# A nanobody against a Clostridium Cache domain

How does a binder grip a surface where charged side chains crowd around hydrophobic ones? That was the problem at this site on a Cache domain-containing protein from Clostridium, where glutamates, lysines and arginines lie beside aliphatic and aromatic residues. Covering the greasy parts risks stripping water from the charges.

The target sequence: MADKSGNGLNSGGQTVNISDRDYFKTAMSGTSTVSSPLTDKTTKKTLMTYSAPIKNNDQIVWVLSFARDAKEVSDKISTITFRKTVKTCLIDGNGTTIGHYDYKRVQEGENVIEIAKTNTELSELAKNFEKMKAGENGYGEYKFNGDKRVISYYSIPELNCSVGLMG

The starting nanobody: QVQLQESGGGLVQAGGSLRLSCAASGSILRFYLMGWYRQAPGKQRELVAHSYSYRSPEYADSVKGRFTISRDNAKNTVYLQMNSLKPEDTAVYYCNAKEYNPYGKNEDYWGQGTQVTVSS

None of these binders was made or assayed, so every structure and binding effect is a prediction. Numbering runs sequentially along each chain, not by an antibody scheme. Each round was compared with the parent sequence, the best design up to then.

## CDR3 near the target's Arg105

We begin with P102A and N106Q. The binder's Pro102 rested on the target's Phe144, while Asn106 hydrogen-bonded to the target's Arg105 and Glu110. The pair was predicted to bind much worse, with no reliable placement on the target. Lost proline rigidity or an overlong amide could each have been responsible.

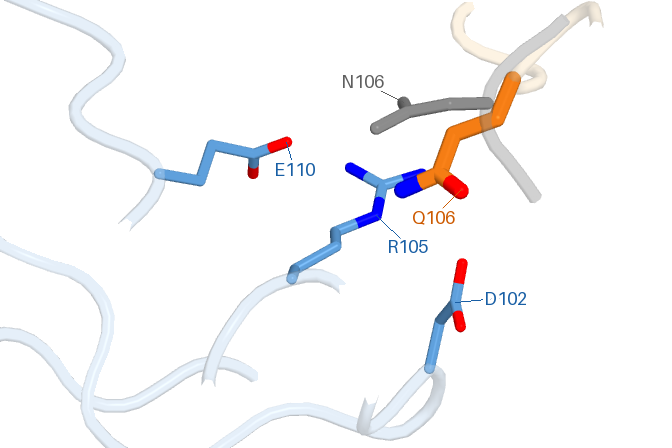
N106Q overlaid on the parent's pose near target Asp102, Arg105 and Glu110, with the old side chain gray, the new one orange and target residues blue. The close-ups each come from a single predicted structure, whose polar contacts are dashed; the text goes by what most predictions agree on, which may be fewer bonds.

Round two tried N101K, where the binder's asparagine made a backbone hydrogen bond to the target's Arg105. This variant was predicted to bind better and became the parent sequence. Lysine kept that bond and reached the target's Phe144, suggesting that its long hydrocarbon stem added useful packing.

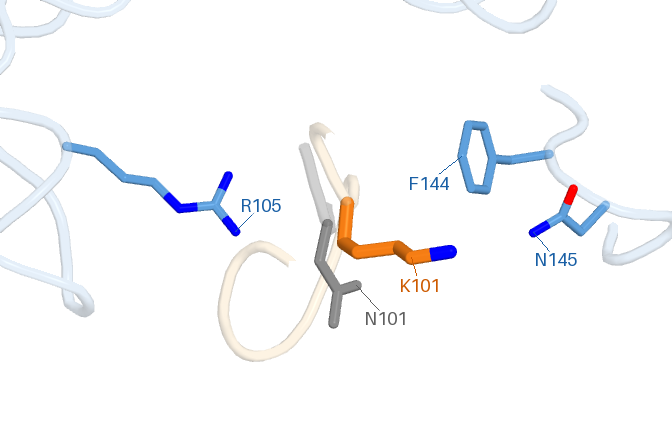
N101K with target Arg105, Phe144 and Asn145.

## CDR1, CDR2 and the helix around Ile115

Next came L29F and S53R. The binder's Leu29 lay against the target's Thr118, and Ser53 grazed Ile115 and Thr118. Predicted binding was much worse. Both larger side chains only brushed Thr118, and the binder's Tyr54 lost its hydrogen bond to the backbone of target Glu108. Perhaps the added bulk displaced CDR2.

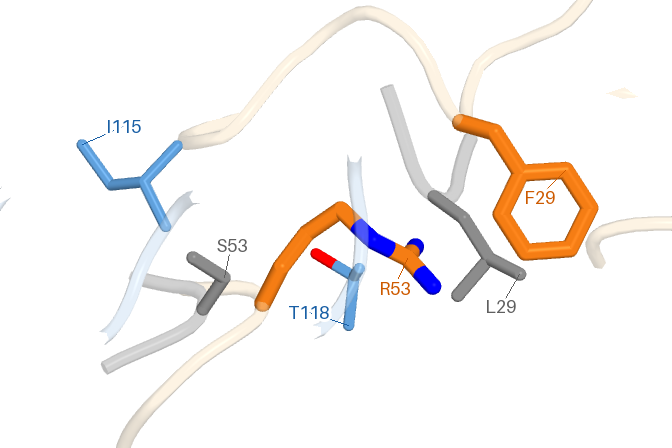
L29F and S53R with target Ile115 and Thr118.

Round four changed that tyrosine itself, with Y54D. Besides its hydrogen bond, it covered the target's Gly109, Glu110, Glu114 and Ile115. The variant was predicted to bind worse. Aspartate touched only Glu114, probably being too short to replace the ring and ill suited to acidic neighbours.

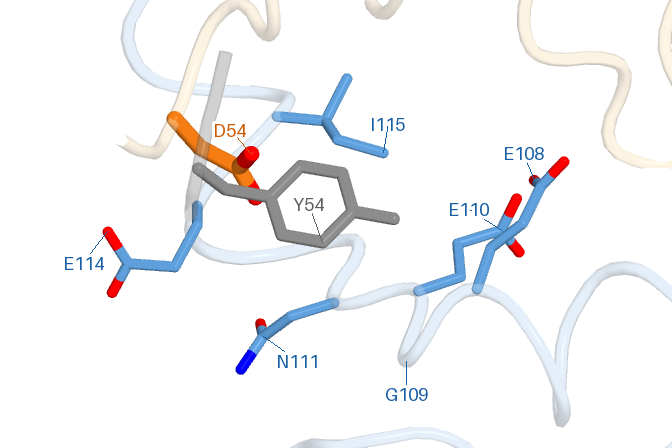
Y54D with target Glu108, Gly109, Glu110, Glu114 and Ile115.

## The CDR3 tip and flanking contacts

G104L replaced a binder glycine whose backbone hydrogen-bonded to the target's Tyr101 and Arg105. The leucine version was predicted to bind worse. Only the Arg105 bond survived, and the binder's Tyr100 lost contact with target Ile115. The loop may need glycine's backbone freedom here.

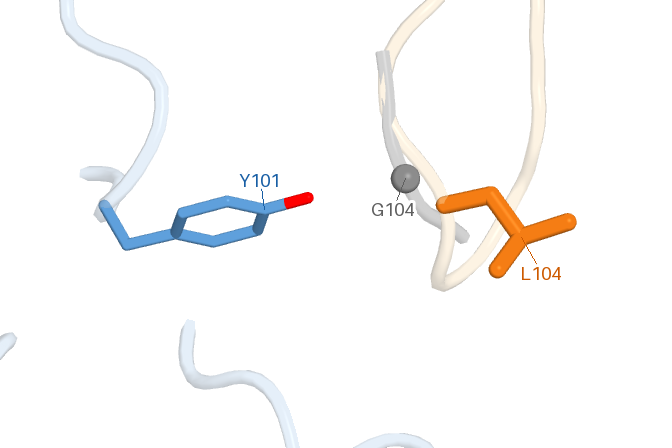
G104L with target Tyr101.

Round six paired L29V with Y103F, at binder residues touching the target's Thr118 and Arg149, respectively. Together they were predicted to bind worse. Valine scarcely reached Thr118, whereas phenylalanine kept Arg149 and added target Lys87, Met166 and Gly167. This round alone could not separate their effects.

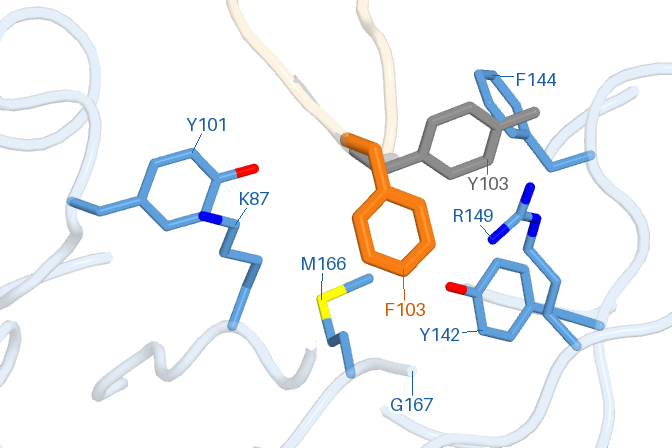
Y103F with target Lys87, Arg149, Met166 and Gly167.

Y54N and Y100F followed. The binder's Tyr54 spanned the target patch from Glu108 to Ile115, and Tyr100 sat against Glu110, Val112, Ile115, Leu122 and Leu125. Again the prediction was for worse binding. Phe100 kept all those partners, but Asn54 retained only Glu114. That points tentatively to the missing ring at 54, since a neutral amide shed the same contacts as aspartate.

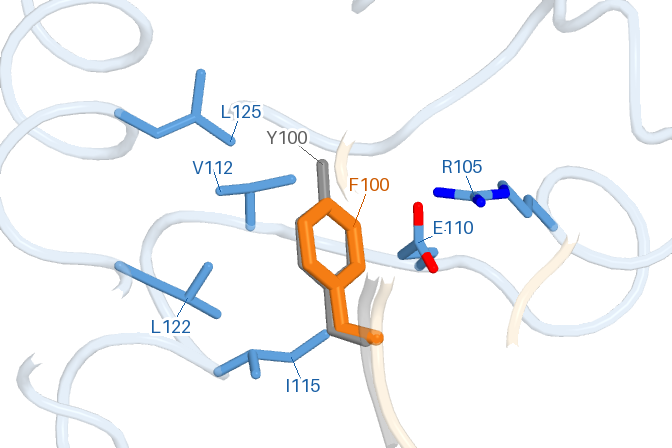
Y100F with target Glu110, Val112, Ile115, Leu122 and Leu125.

In round eight, P102W altered the CDR3 proline, which now lay against the target's Tyr142 and Phe144. The variant was predicted to bind much worse. No trustworthy pose emerged; plausibly the indole was too large, or the loop needed proline's constraint.

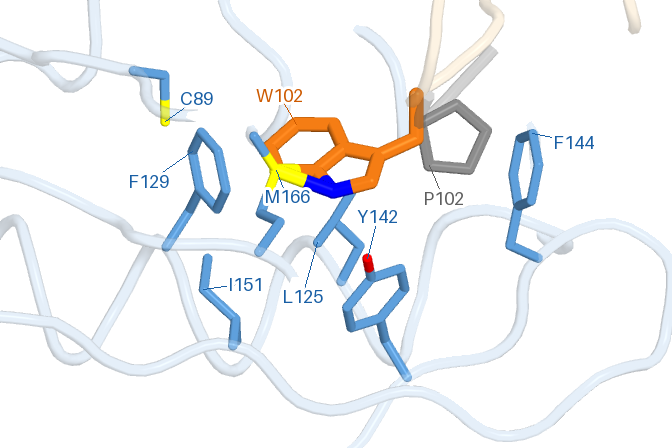
P102W with target Leu125, Phe129, Tyr142 and Phe144.

What about Y103F alone, at the binder tyrosine resting on the target's Arg149? It was predicted to bind about as well as the parent sequence, and was not kept. The ring again added target Lys87, Met166 and Gly167, while binder Tyr54 lost Glu110. The hydroxyl thus seemed dispensable, making L29V the likelier liability in round six.

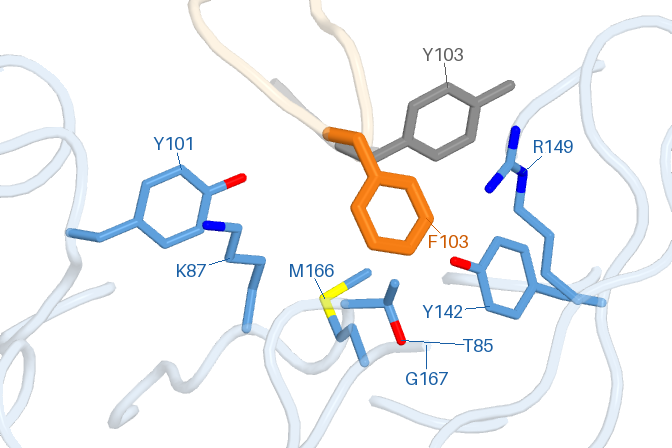
Y103F with target Lys87, Arg149, Met166 and Gly167.

## The rim around Thr118 and Glu121

Round ten combined R30K in CDR1 with E99K in CDR3. The binder's Arg30 skimmed the target's Asn119, and Glu99 had no stable partner. The pair was predicted to bind better, and both changes entered the parent sequence. Lys30 remained peripheral, while Lys99 formed a salt bridge with target Glu121. Reversing a charge near that acid may have helped, though neither change was tried alone.

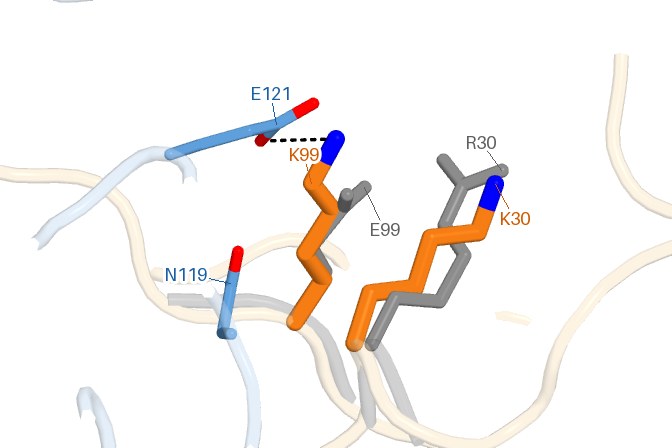
R30K and E99K with target Asn119 and Glu121.

Then came L29E with Y103F. The binder's Leu29 met the target's Thr118 through both packing and a backbone hydrogen bond, and Tyr103 touched Phe144 and Arg149. This combination was predicted to bind worse. Glu29 kept only the hydrogen bond, while Phe103 made its familiar contacts without Phe144. Since Y103F had been neutral in the previous parent, losing leucine was the likelier cause.

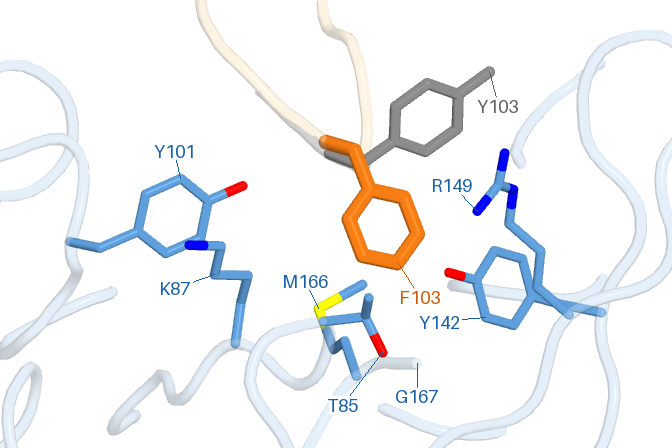
Y103F with target Lys87, Tyr142, Arg149 and Met166.

## The Glu108 patch and its hydrophobic neighbours

Round twelve made Y54F and K98R. The binder's Tyr54 still hydrogen-bonded to the backbone of target Glu108, and Lys98 formed a salt bridge with that glutamate, close to the like-charged target Lys104. Predicted to bind better, the variant became the parent sequence. Phe54 traded the hydrogen bond for packing against Glu108 and kept its other contacts; Arg98 had the same partners as lysine. The ring apparently sufficed without its hydroxyl, but the contacts did not show which change brought the gain.

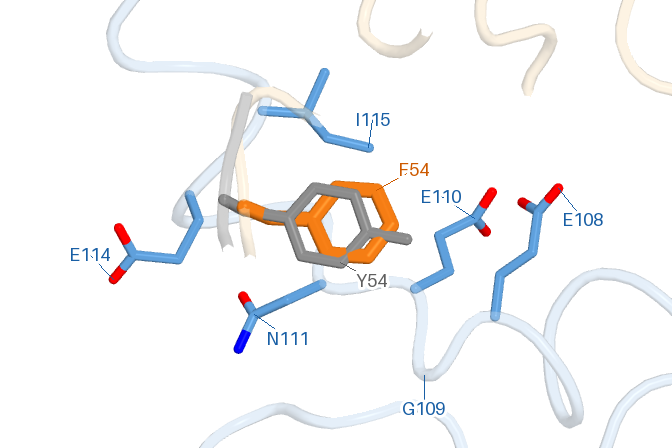
Y54F with target Glu108, Gly109, Glu110, Glu114 and Ile115.

S53D and Y100E introduced two acids. The binder's Ser53 lightly touched the target's Ile115 and Thr118, while Tyr100 covered Glu110 and the aliphatic cluster around Leu122. The design was predicted to bind much worse and had no dependable pose. A carboxylate among hydrophobic residues and beside Glu110 should be costly, although Asp53 may have contributed.

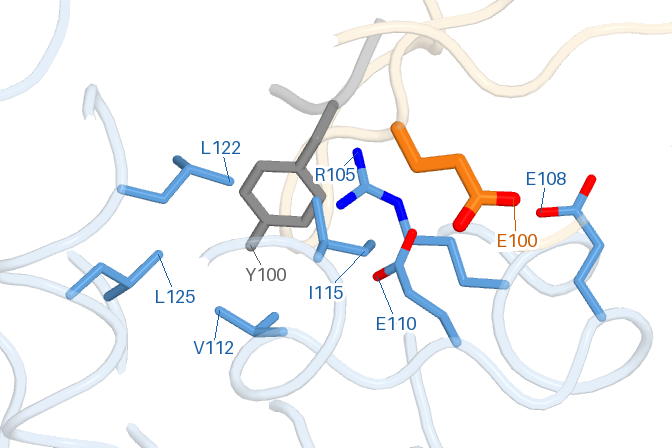
Y100E overlaid on the parent's pose among target Glu110, Val112, Ile115, Leu122 and Leu125.

## Along the CDR3 loop

In round fourteen, P102I and Y103W changed the binder residues lying against the target's Tyr142 and Phe144, and against Arg149, respectively. The outcome was worse predicted binding. Yet Ile102 added target Leu122 and Leu125, and Trp103, though leaving Arg149, spread across Thr85 to Lys87, Phe144, Met166 and Gly167 and hydrogen-bonded to Tyr142. The binder's Tyr100 lost Leu125, so the extra contacts may have come at the expense of the loop's fit.

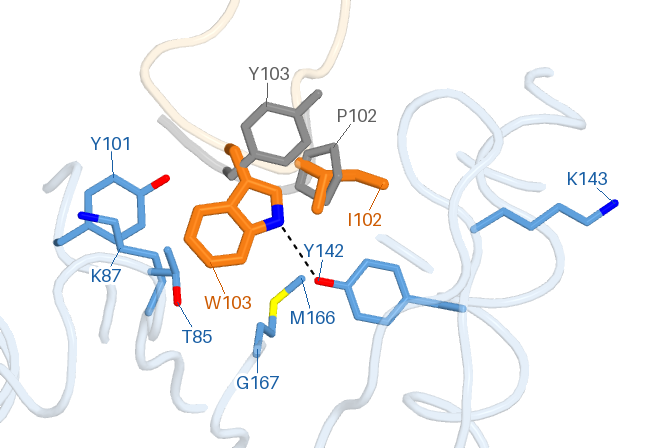
P102I and Y103W with target Thr85, Lys87, Tyr142 and Met166.

K105R changed a binder lysine that formed a salt bridge with the target's Asp102. Predicted binding was essentially unchanged, and lysine stayed. Arginine preserved the bridge and added some packing, suggesting that either cation would serve.

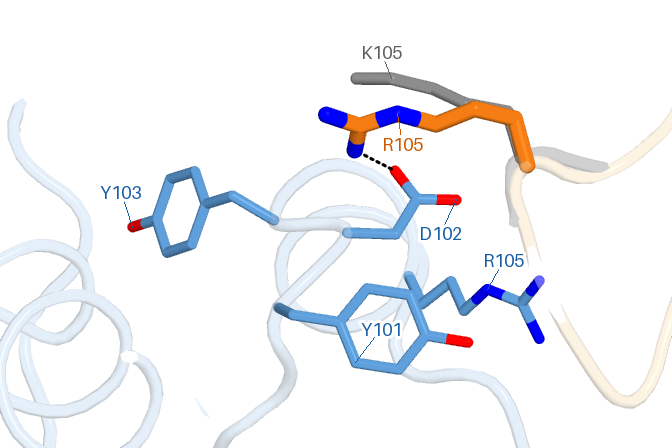
K105R with target Tyr101, Asp102, Tyr103 and Arg105.

K99L replaced a binder lysine that by now only grazed the target's Glu121. This variant, too, was predicted to bind about the same and was not adopted. Leucine brushed target Asn119, while binder Leu29 and Lys101 regained packing on Thr118 and Phe144. If position 99 helped in round ten, removing its acid may have mattered more than making a salt bridge.

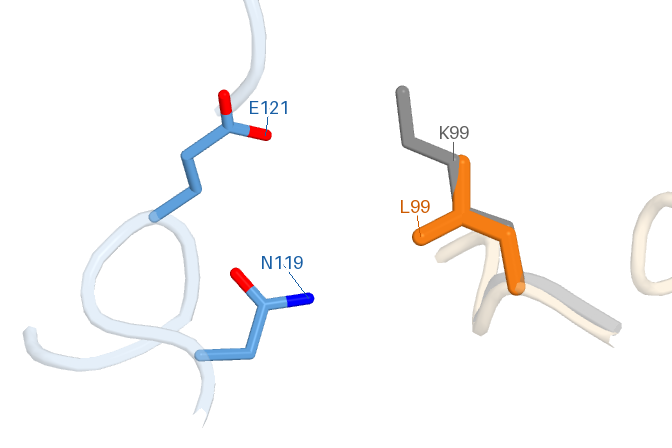
K99L with target Asn119 and Glu121.

## CDR2 beside Glu114

F54R put a cation where the binder's ring covered the target's Glu108, Gly109, Glu110, Glu114 and Ile115. It was predicted to bind much worse. Arginine formed a salt bridge with Glu114 but approached the positive target Lys117 and abandoned most of the patch, and binder Tyr52 lost Glu108. Complementing one charge apparently could not replace broad aromatic contact.

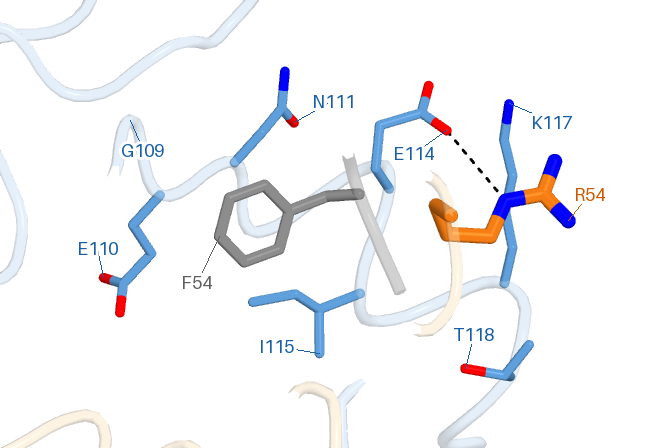
F54R with target Glu110, Glu114, Ile115 and Lys117.

## What this target wants from a binder

The best design came from round twelve and carried R30K, Y54F, K98R, E99K and N101K. It was predicted to bind much better than the starting nanobody, with a confidently modelled interface.

Its sequence: QVQLQESGGGLVQAGGSLRLSCAASGSILKFYLMGWYRQAPGKQRELVAHSYSFRSPEYADSVKGRFTISRDNAKNTVYLQMNSLKPEDTAVYYCNARKYKPYGKNEDYWGQGTQVTVSS

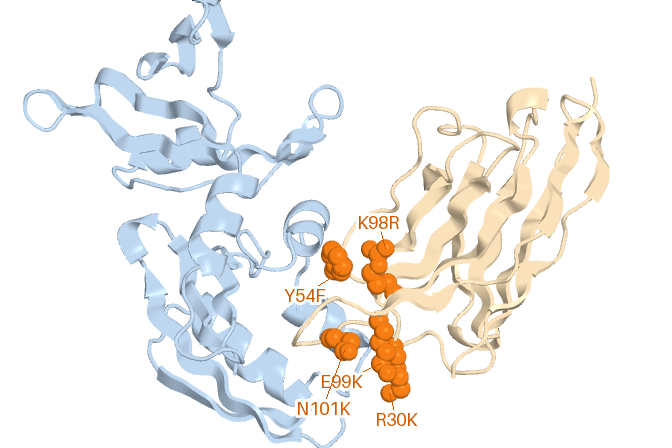
The final complex, with the target pale blue, the binder pale orange and side chains differing from the start as orange spheres.

The predictions favor two aromatic anchors on the binder: position 54 across the target's Glu108 to Ile115 patch, and Tyr100 against its aliphatic cluster. Around them, binder Tyr32, Arg55 and a cation at 98 engaged target Glu108, while a cation at 105 paired with Asp102.

In CDR3 they favor a long lysine at 101, compact Pro102 against the target's aromatics, tyrosine or phenylalanine at 103, and flexible Gly104. Binder Leu29, Ser53 and Asn106 seem worth keeping, though each was changed only alongside another residue. Position 99 accepted lysine or leucine.

They disfavor short polar or charged replacements for the ring at 54, bulk at 102 or 104, and probably an acid at 100. Here, preserving ring coverage and loop shape appeared to matter more than collecting extra contacts.